Tuning a nanobody against archaeal ribosomal protein eS6

The surface this nanobody covers combines an exposed strand, hydrophobic residues on short helices and loops, and a polar stretch near the C-terminus. It belongs to the small ribosomal subunit protein eS6 of a Micrarchaeota archaeon. All structures and binding effects here are computed, and none has been tested experimentally.

Target: MRVMQLIIADPKNGKSYKVEIPKDKEVEFVGKKIGDKVDGGVVGAAGYELELTGGSDDSGFPMRSDVAGQRKIRALLTKGVGYHTKEKGMQRKKVVRGNTYSSSIVQINAKIVKAGPIALDELFKSEGKKEEKK

Starting nanobody: QVQLVESGGGLVQAGGSLRLSCAASGFTNEIRYVHWYRQAPGKEREWVAAINMRKDRLHYADSVKGRFTISRDNAKNTVYLQMNSLKPEDTAVYYCNVIVEKRSGIYTIYWGQGTQVTVSS

Computed backbone of the complex, before any changes:
């Protein structure tokens, strides 16, 4: 079964938070593009504004902001997400996803651009989790 | 099967009071936070109040501080919103929302269907 996850990065403290997106709320993300803003209240982060920064599909292919559309395409790349070259100027065709979110995306990356009244550590982190090993 | 049921809405005169309930059933994991939101016709959804279910920490939007009180039944997965000194501007559908930890470090959200509150002048 496919589960769409949202990874929220907090640039101020370097932490990230994983939230499974409810099926009925996936529509809030499908059709959006990398760089778009979304209301964090959709995933329980009341008052937050989030900016979409990337993601990956159900086969692990990454999204690229410079590639239009939703579909998997073989793009000629020199450098960037999903491409690593041994030599400058050498191009390779790589399979990537475009910059637009679709139902095939299972991981969505976002960052906080406006904080809400309740810290994400309180909303999503349980007491004692990740404090230390026992 | 997971269910969230809001109740207690209705029609009330300005200055009156209502108590909303958010009853959770079928949850196998601990509920971490319960939020109340409201949405008036033609307006964006507005956060109203929240309670941390483990620490009993309460939060209120400025627009309702001093008038609304969130509480819980210690023996139940039920959260209440006591709304006093109601104003016509409080007219909205009120929703509860819960945050649940499904697995270590992985959270999800459930929404109720809402209950209508109408405050007449």
């Amino acid at each position: 079964m496919r589960v769409m996850q949202l990874i929220i990065a907090d640039p101020k403290n370097g932490k990230s938070y994983k939230v499974e997106i409810p099926k009925d709320k996936e529509v809030e993300f499908v059709g959006k593009k990398i760089g778009d803003k979304v209301d964090g209240g959709v995933v329980g982060a009341a008052g937050y504004e989030l900016e979409l920064t990337g993601g990956s599909d159900d086969s692990g292919f990454p999204m690229r902001s410079d590639v239009a559309g939703q579909r998997k395409i073989r793009a000629l790349l020199t450098k960037g997400v999903g491409y690593h070259t041994k030599e400058k100027g050498m191009q390779r065709k790589k399979v990537v996803r475009g910059n637009t979110y679709s139902s095939s995306i299972v991981q969505i990356n976002a960052k906080i651009v406006k904080a809400g009244p309740i810290a994400l550590d309180e909303l999503f982190k349980s007491e004692g989790k990740k404090e230390e090993k026992k | 099967q997971v269910q969230l049921v809001e109740s207690g809405g209705g029609l009330v005169q300005a200055g009156g009071s209502l108590r909303l309930s958010c009853a959770a059933s079928g949850f196998t994991n601990e509920i971490r936070y319960v939020h109340w939101y409201r949405q008036a016709p033609g307006k964006e959804r507005e956060w109203v109040a929240a309670i941390n279910m483990r620490k009993d920490r309460l939060h209120y939007a400025d627009s309702v501080k001093g008038r609304f009180t969130i509480s819980r039944d210690n023996a139940k997965n039920t959260v209440y919103l006591q709304m006093n000194s109601l104003k016509p501007e409080d007219t909205a559908v009120y929703y509860c929302n819960v945050i649940v930890e499904k697995r270590s470090g992985i959270y999800t959200i459930y929404w109720g269907q809402g209950t209508q509150v109408t405050v007449s002048s």

Numbering runs sequentially along each chain, without an antibody scheme. Each round is compared with the parent sequence, meaning the best design so far.

Round 1. The first replacement is leucine in place of Ser104, a CDR3 residue with no consistent target contact. Predicted binding is essentially unchanged, so the parent sequence stays. Leucine only grazes target Ser126, probably burying too little surface to matter.

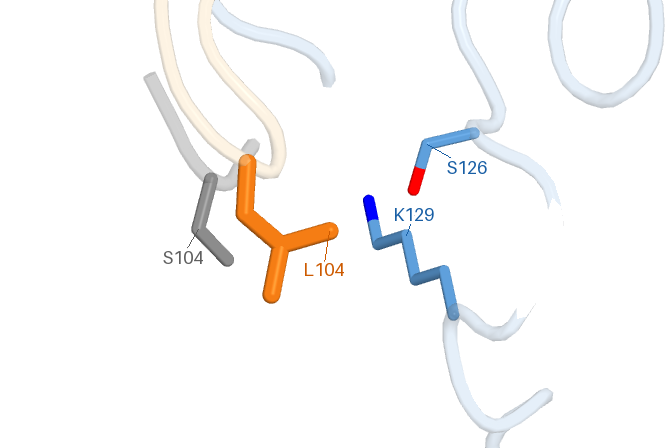
Leucine in place of Ser104 near target Ser126 and Lys129, with the old side chain gray, the new one orange and target residues blue. Each close-up shows one of several predicted models, with close polar atoms joined by dashes; a bond that most other predictions lack is treated as absent in the text.

Round 2. Tyrosine goes in place of CDR3 Lys102, which forms a salt bridge with target Glu20. The variant is inferior by the score and is dropped. The model cannot place it reliably, so losing the charge pair is a plausible but unconfirmed cause.

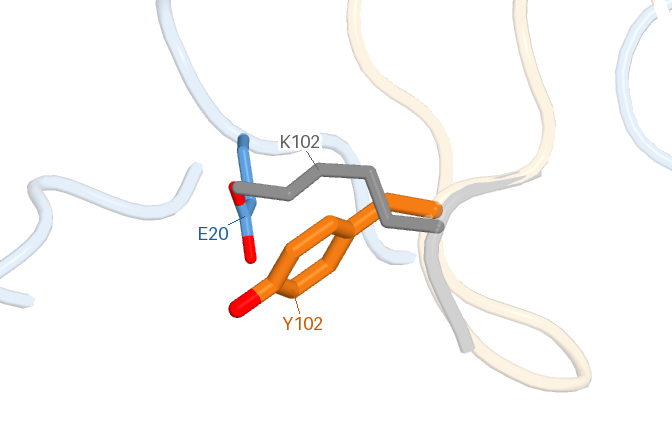
Tyrosine in place of Lys102, with target Glu20.

Round 3. In CDR2, His59 rests against target Ile118. Methionine in its place is predicted to weaken binding greatly and is discarded. No dependable binding arrangement emerges, leaving no contacts to explain the drop.

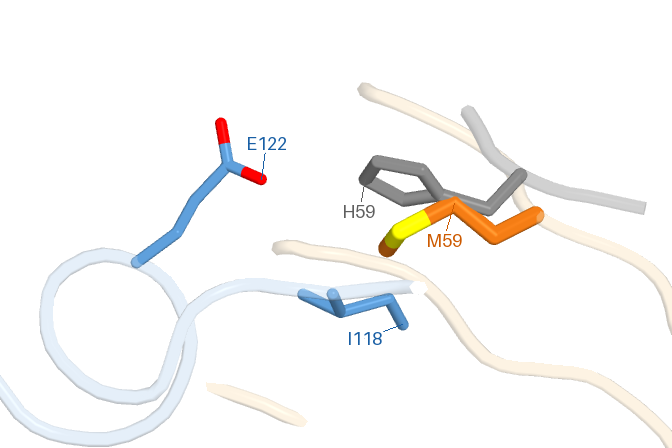
Methionine in place of His59, with target Ile118 and Glu122.

Round 4. CDR1 takes asparagine in place of Arg32 and phenylalanine in place of Tyr33. The arginine touches target Ser126 and hydrogen-bonds to the Glu122 backbone; the tyrosine covers target Ile118, Glu122 and Leu123 and hydrogen-bonds to Glu122. The pair is predicted to improve binding and enters the parent sequence. Asn32 brushes target Leu123, while Phe33 keeps the ring contacts. Binder His59 now hydrogen-bonds to Glu122, perhaps making up for the missing hydroxyl, and binder Ile106 reaches target Lys18. Neither replacement can be credited alone.

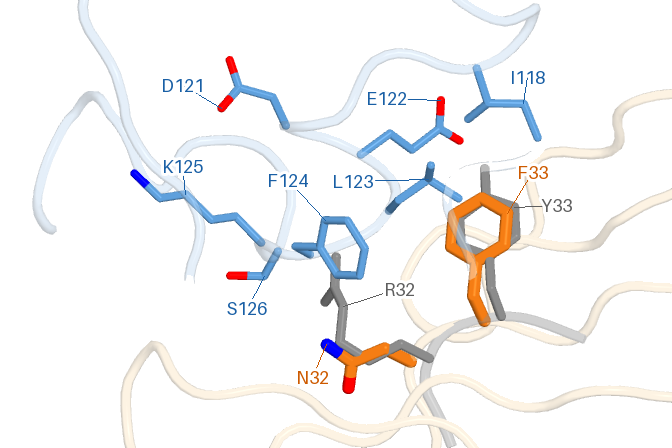
Asparagine in place of Arg32 and phenylalanine in place of Tyr33, with target Ile118, Glu122, Leu123 and Ser126.

Round 5. Next come glutamate in place of Asn32, which skims target Leu123, and tyrosine in place of Phe33, which covers Ile118, Glu122 and Leu123. Together they are predicted to impair binding severely and are rejected. Glu32 finds no lasting partner. Tyr33 regains its bond to target Glu122, but binder His59 loses its own, and binder His35 loses one to target Gly44. Extra negative charge near Glu122 may hurt, though the two effects cannot be separated.

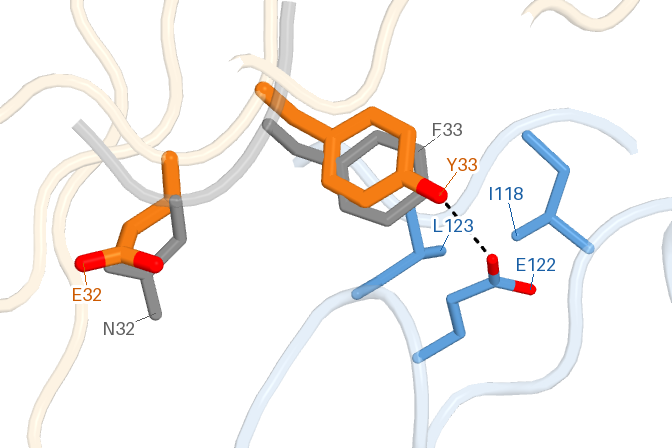
Glutamate in place of Asn32 and tyrosine in place of Phe33, with target Ile118, Glu122 and Leu123.

Round 6. Tyrosine in place of Lys102 is tried on the current parent sequence, where the lysine both touches and salt-bridges target Glu20. This is predicted to diminish binding and is not kept. The ring still meets Glu20 but cannot pair with its charge, and binder Ile106 and Thr108 lose their contacts with that strand. The lysine probably helps hold CDR3 against it.

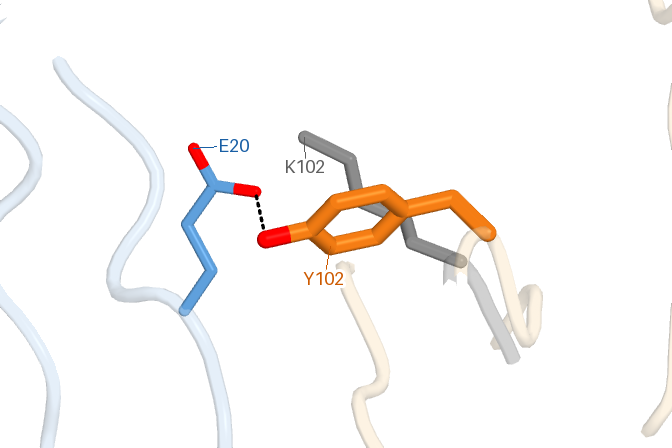
Tyrosine in place of Lys102, beside target Glu20.

Round 7. Arginine goes in place of CDR3 Ile109, which nestles against target Pro22 and Val43. The result is far inferior by the score and is abandoned. Its placement is uncertain, but a long, charged side chain likely suits this nonpolar spot poorly.

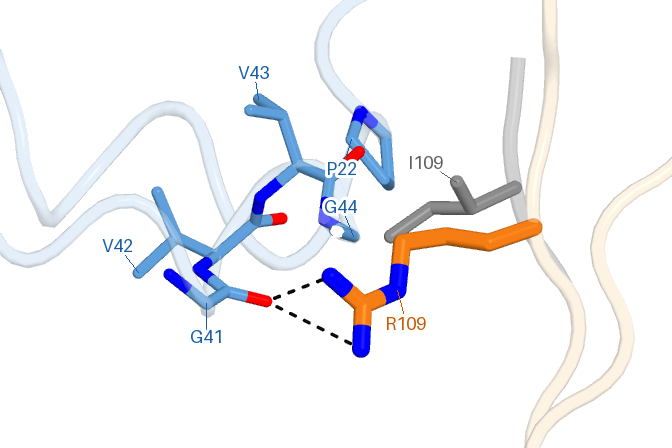
Arginine in place of Ile109, with target Pro22, Val42 and Val43.

Round 8. This round pairs valine in place of His59, which contacts target Ile118 and Glu122, with tyrosine in place of CDR3 Gly105, which lightly touches target Lys18. Predicted binding holds level, and the parent sequence stands. Val59 keeps the Ile118 contact without the Glu122 hydrogen bond, while Tyr105 lies along target Lys125, Ser126 and Glu127. A loss and a gain may cancel, or both may be minor.

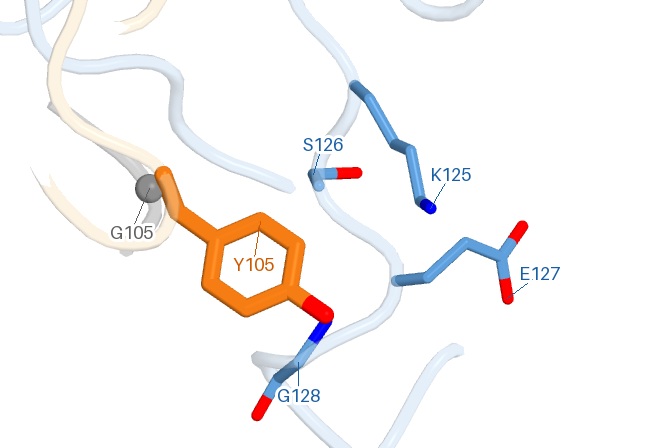
Tyrosine in place of Gly105, with target Lys125, Ser126 and Glu127.

Round 9. CDR1 His35 hydrogen-bonds to the backbone of target Gly44. Phenylalanine in its place is predicted to strengthen binding and is carried forward. The new ring sits against target Ala46, Ile118 and Leu123. Covering that hydrophobic patch appears to be worth more than the polar bond it gives up.

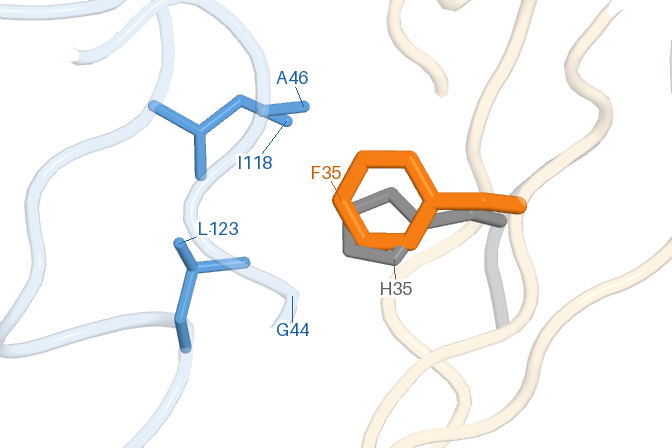
Phenylalanine in place of His35, with target Gly44, Ala46, Ile118 and Leu123.

Round 10. Threonine goes in place of CDR2 Arg57, a salt-bridge partner of target Glu122. The score hardly moves, so arginine stays. Threonine makes only glancing contact with Glu122, suggesting that this bridge contributes little.

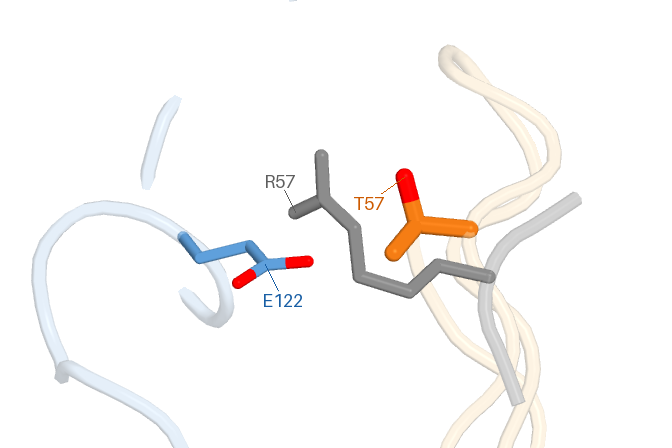
Threonine in place of Arg57, with target Glu122.

Round 11. The replacements are asparagine in place of Phe33, which covers target Ile118, Glu122 and Leu123, and serine in place of Gly105, close to target Lys18. The combination is predicted to weaken binding sharply and is dropped. Asn33 retains only Leu123, binder Phe35 loses Ile118, and Ser105 just brushes target Lys18 and Ser126. Reduced cover of the hydrophobic patch is the likely cause, although serine may contribute.

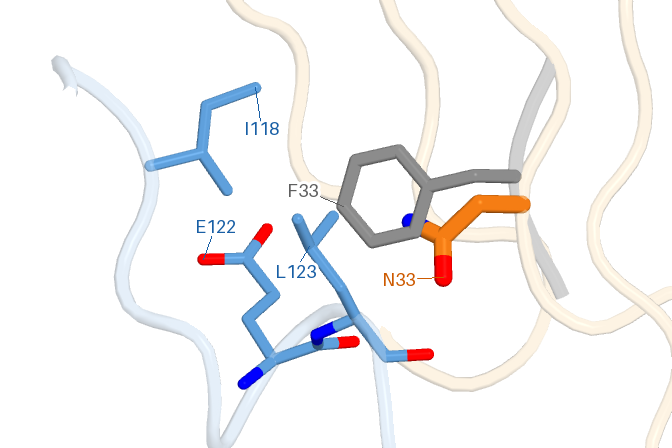
Asparagine in place of Phe33, with target Ile118, Glu122 and Leu123.

Round 12. Phenylalanine goes in place of CDR3 Tyr107. The tyrosine pairs backbone to backbone with target Lys18 and Glu20, leans on Phe124 and Lys125, and hydrogen-bonds to the target backbone from Phe124 to Ser126. The replacement is predicted to boost binding and joins the parent sequence. Phe107 keeps the strand pairing and ring contacts and also lies against Ser126, while binder Arg54 gains a bond to the Lys125 backbone. Perhaps the hydroxyl's bonds do not repay the cost of removing it from water.

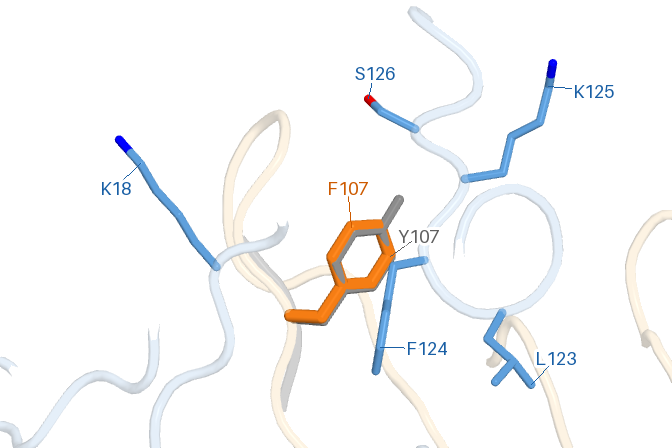
Phenylalanine in place of Tyr107, with target Lys18, Phe124, Lys125 and Ser126.

Round 13. CDR3 Glu101 touches and hydrogen-bonds to target Ser126. With alanine in its place, the design is inferior by the score and is set aside. Alanine makes no lasting contact, binder Arg54 loses its bond to target Lys125, and binder Arg103 loses its salt bridge to target Glu20. The glutamate may help organize these surrounding polar contacts.

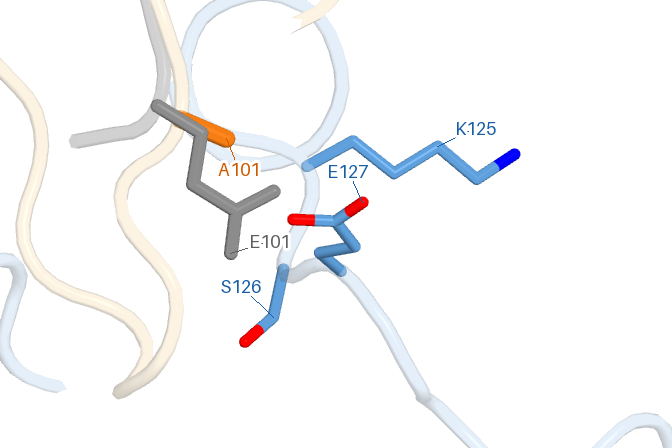
Alanine in place of Glu101, with target Lys125, Ser126 and Glu127.

Round 14. Glycine goes in place of CDR3 Thr108, which hydrogen-bonds to the backbone of target Glu20. No real change in binding is predicted, and threonine remains. Glycine has no persistent contact, but binder Ile109 picks up target Val19 and binder Glu101 bonds to the Glu127 backbone, possibly offsetting the loss.

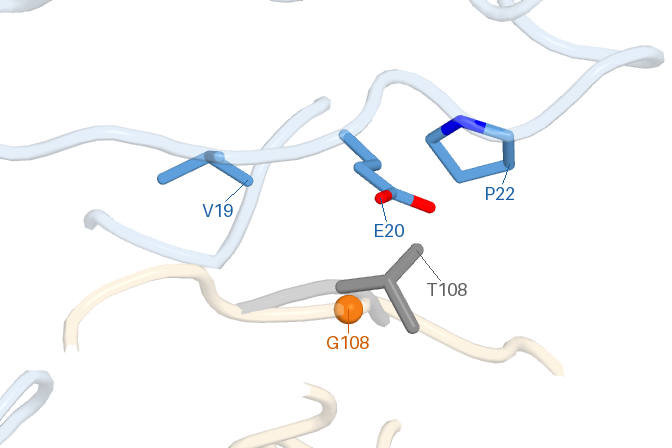
Glycine in place of Thr108, with target Val19, Glu20 and Pro22.

Round 15. Histidine in place of Phe35, which covers target Ala46, Ile118 and Leu123, accompanies alanine in place of Glu101, the partner of target Ser126. They are predicted to impair binding, and neither is kept. His35 trades the hydrophobic contacts for its old bond to target Gly44, and Ala101 again lacks a partner. Both likely cost something, given rounds 9 and 13.

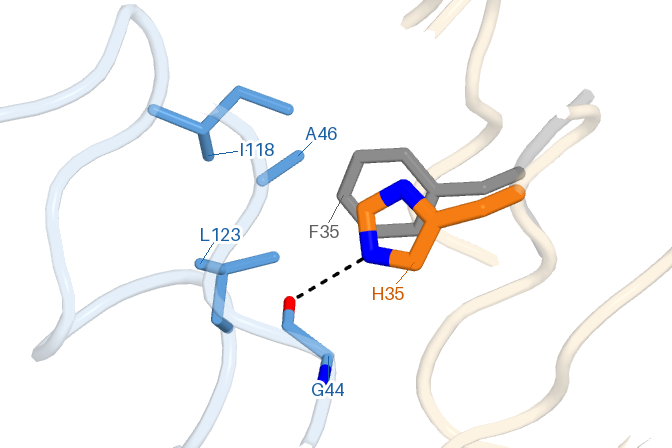
Histidine in place of Phe35, with target Gly44, Ala46, Ile118 and Leu123.

Round 16. Phenylalanine now goes in place of Thr108, removing the side chain beside the target's Glu20 backbone. Predicted binding diminishes, so the parent sequence is retained. The ring meets target Glu20 and Pro22, while binder Ile109 loses Pro22. Since glycine is tolerated, bulk that displaces a neighbor seems a likelier cause than the lost hydrogen bond.

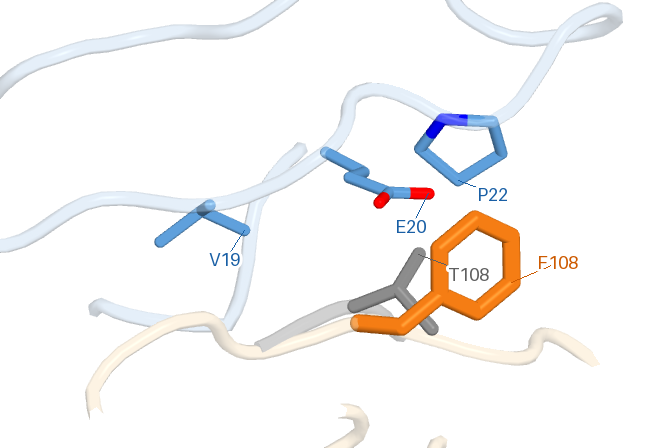
Phenylalanine in place of Thr108, with target Val19, Glu20 and Pro22.

Round 17. Lysine goes in place of Arg57, which salt-bridges target Glu122, and methionine in place of Phe107, whose ring meets target Phe124, Lys125 and Ser126. The pair is predicted to weaken binding and is rejected. Lys57 scarcely reaches Glu122; Met107 keeps the strand pairing but loses Ser126. Because position 57 tolerated threonine, the missing ring is the stronger suspect, though it is not tested alone.

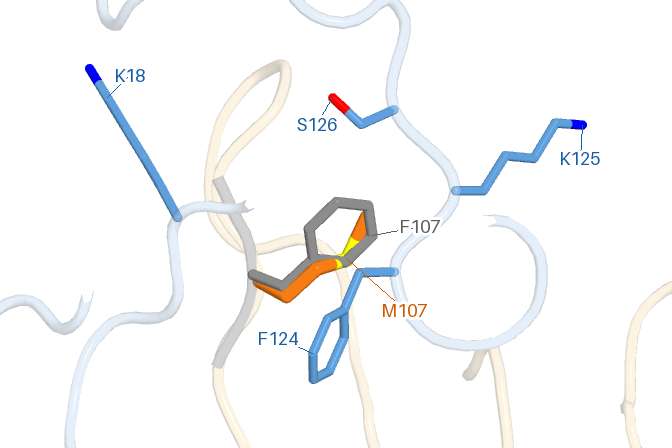
Methionine in place of Phe107, with target Lys18, Phe124, Lys125 and Ser126.

Round 18. Threonine in place of Arg57 returns, again removing the salt bridge to target Glu122. The design is comparable by the score and is not adopted. Threonine only skims Glu122 and binder Arg54 loses its bond to target Lys125, so both interactions appear dispensable here.

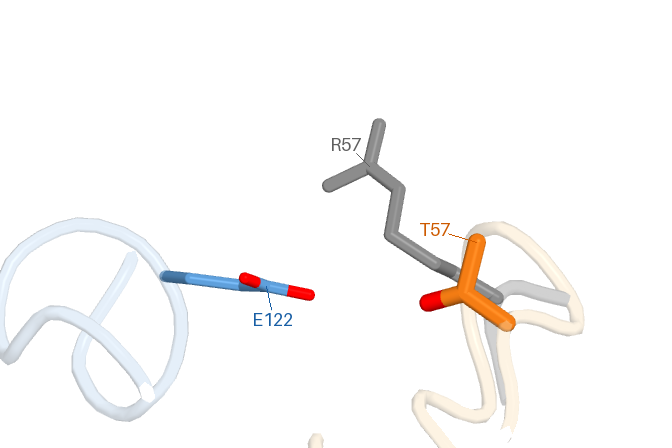
Threonine in place of Arg57, beside target Glu122.

The best design is the one from round 12, carrying Asn32, Phe33, Phe35 and Phe107. It is far superior to the start by the score, though its predicted interface is only moderately confident.

Final nanobody: QVQLVESGGGLVQAGGSLRLSCAASGFTNEINFVFWYRQAPGKEREWVAAINMRKDRLHYADSVKGRFTISRDNAKNTVYLQMNSLKPEDTAVYYCNVIVEKRSGIFTIYWGQGTQVTVSS

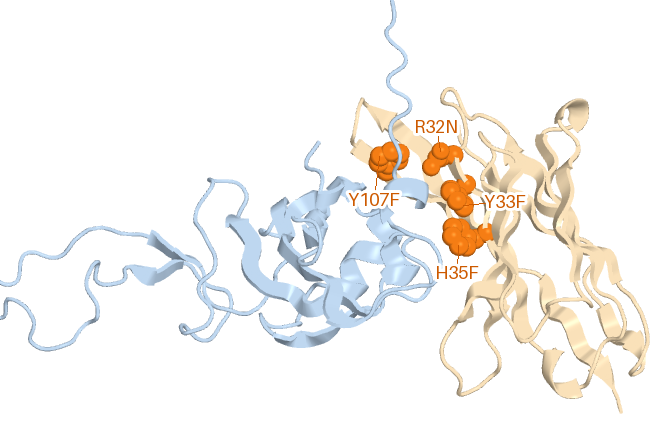
The whole final complex, with the target pale blue, the binder pale orange and side chains that differ from the start as orange spheres.

The predictions favor nonpolar rings at binder positions 33 and 35, over the target patch formed by Ala46, Ile118 and Leu123. They also favor phenylalanine at 107, beside target Phe124, with its backbone paired to the Lys18 to Glu20 strand. Around those rings, the preferred binder residues are a hydrophobic Ile109 against target Pro22 and Val43, a positive Lys102 facing target Glu20, and a hydrogen-bonding Glu101 at target Ser126. Positions 57 and 104 look more forgiving. The models argue against arginine at 109, bulk at 108, methionine at 59 and, less certainly, an acid at 32 or a small polar residue at 33.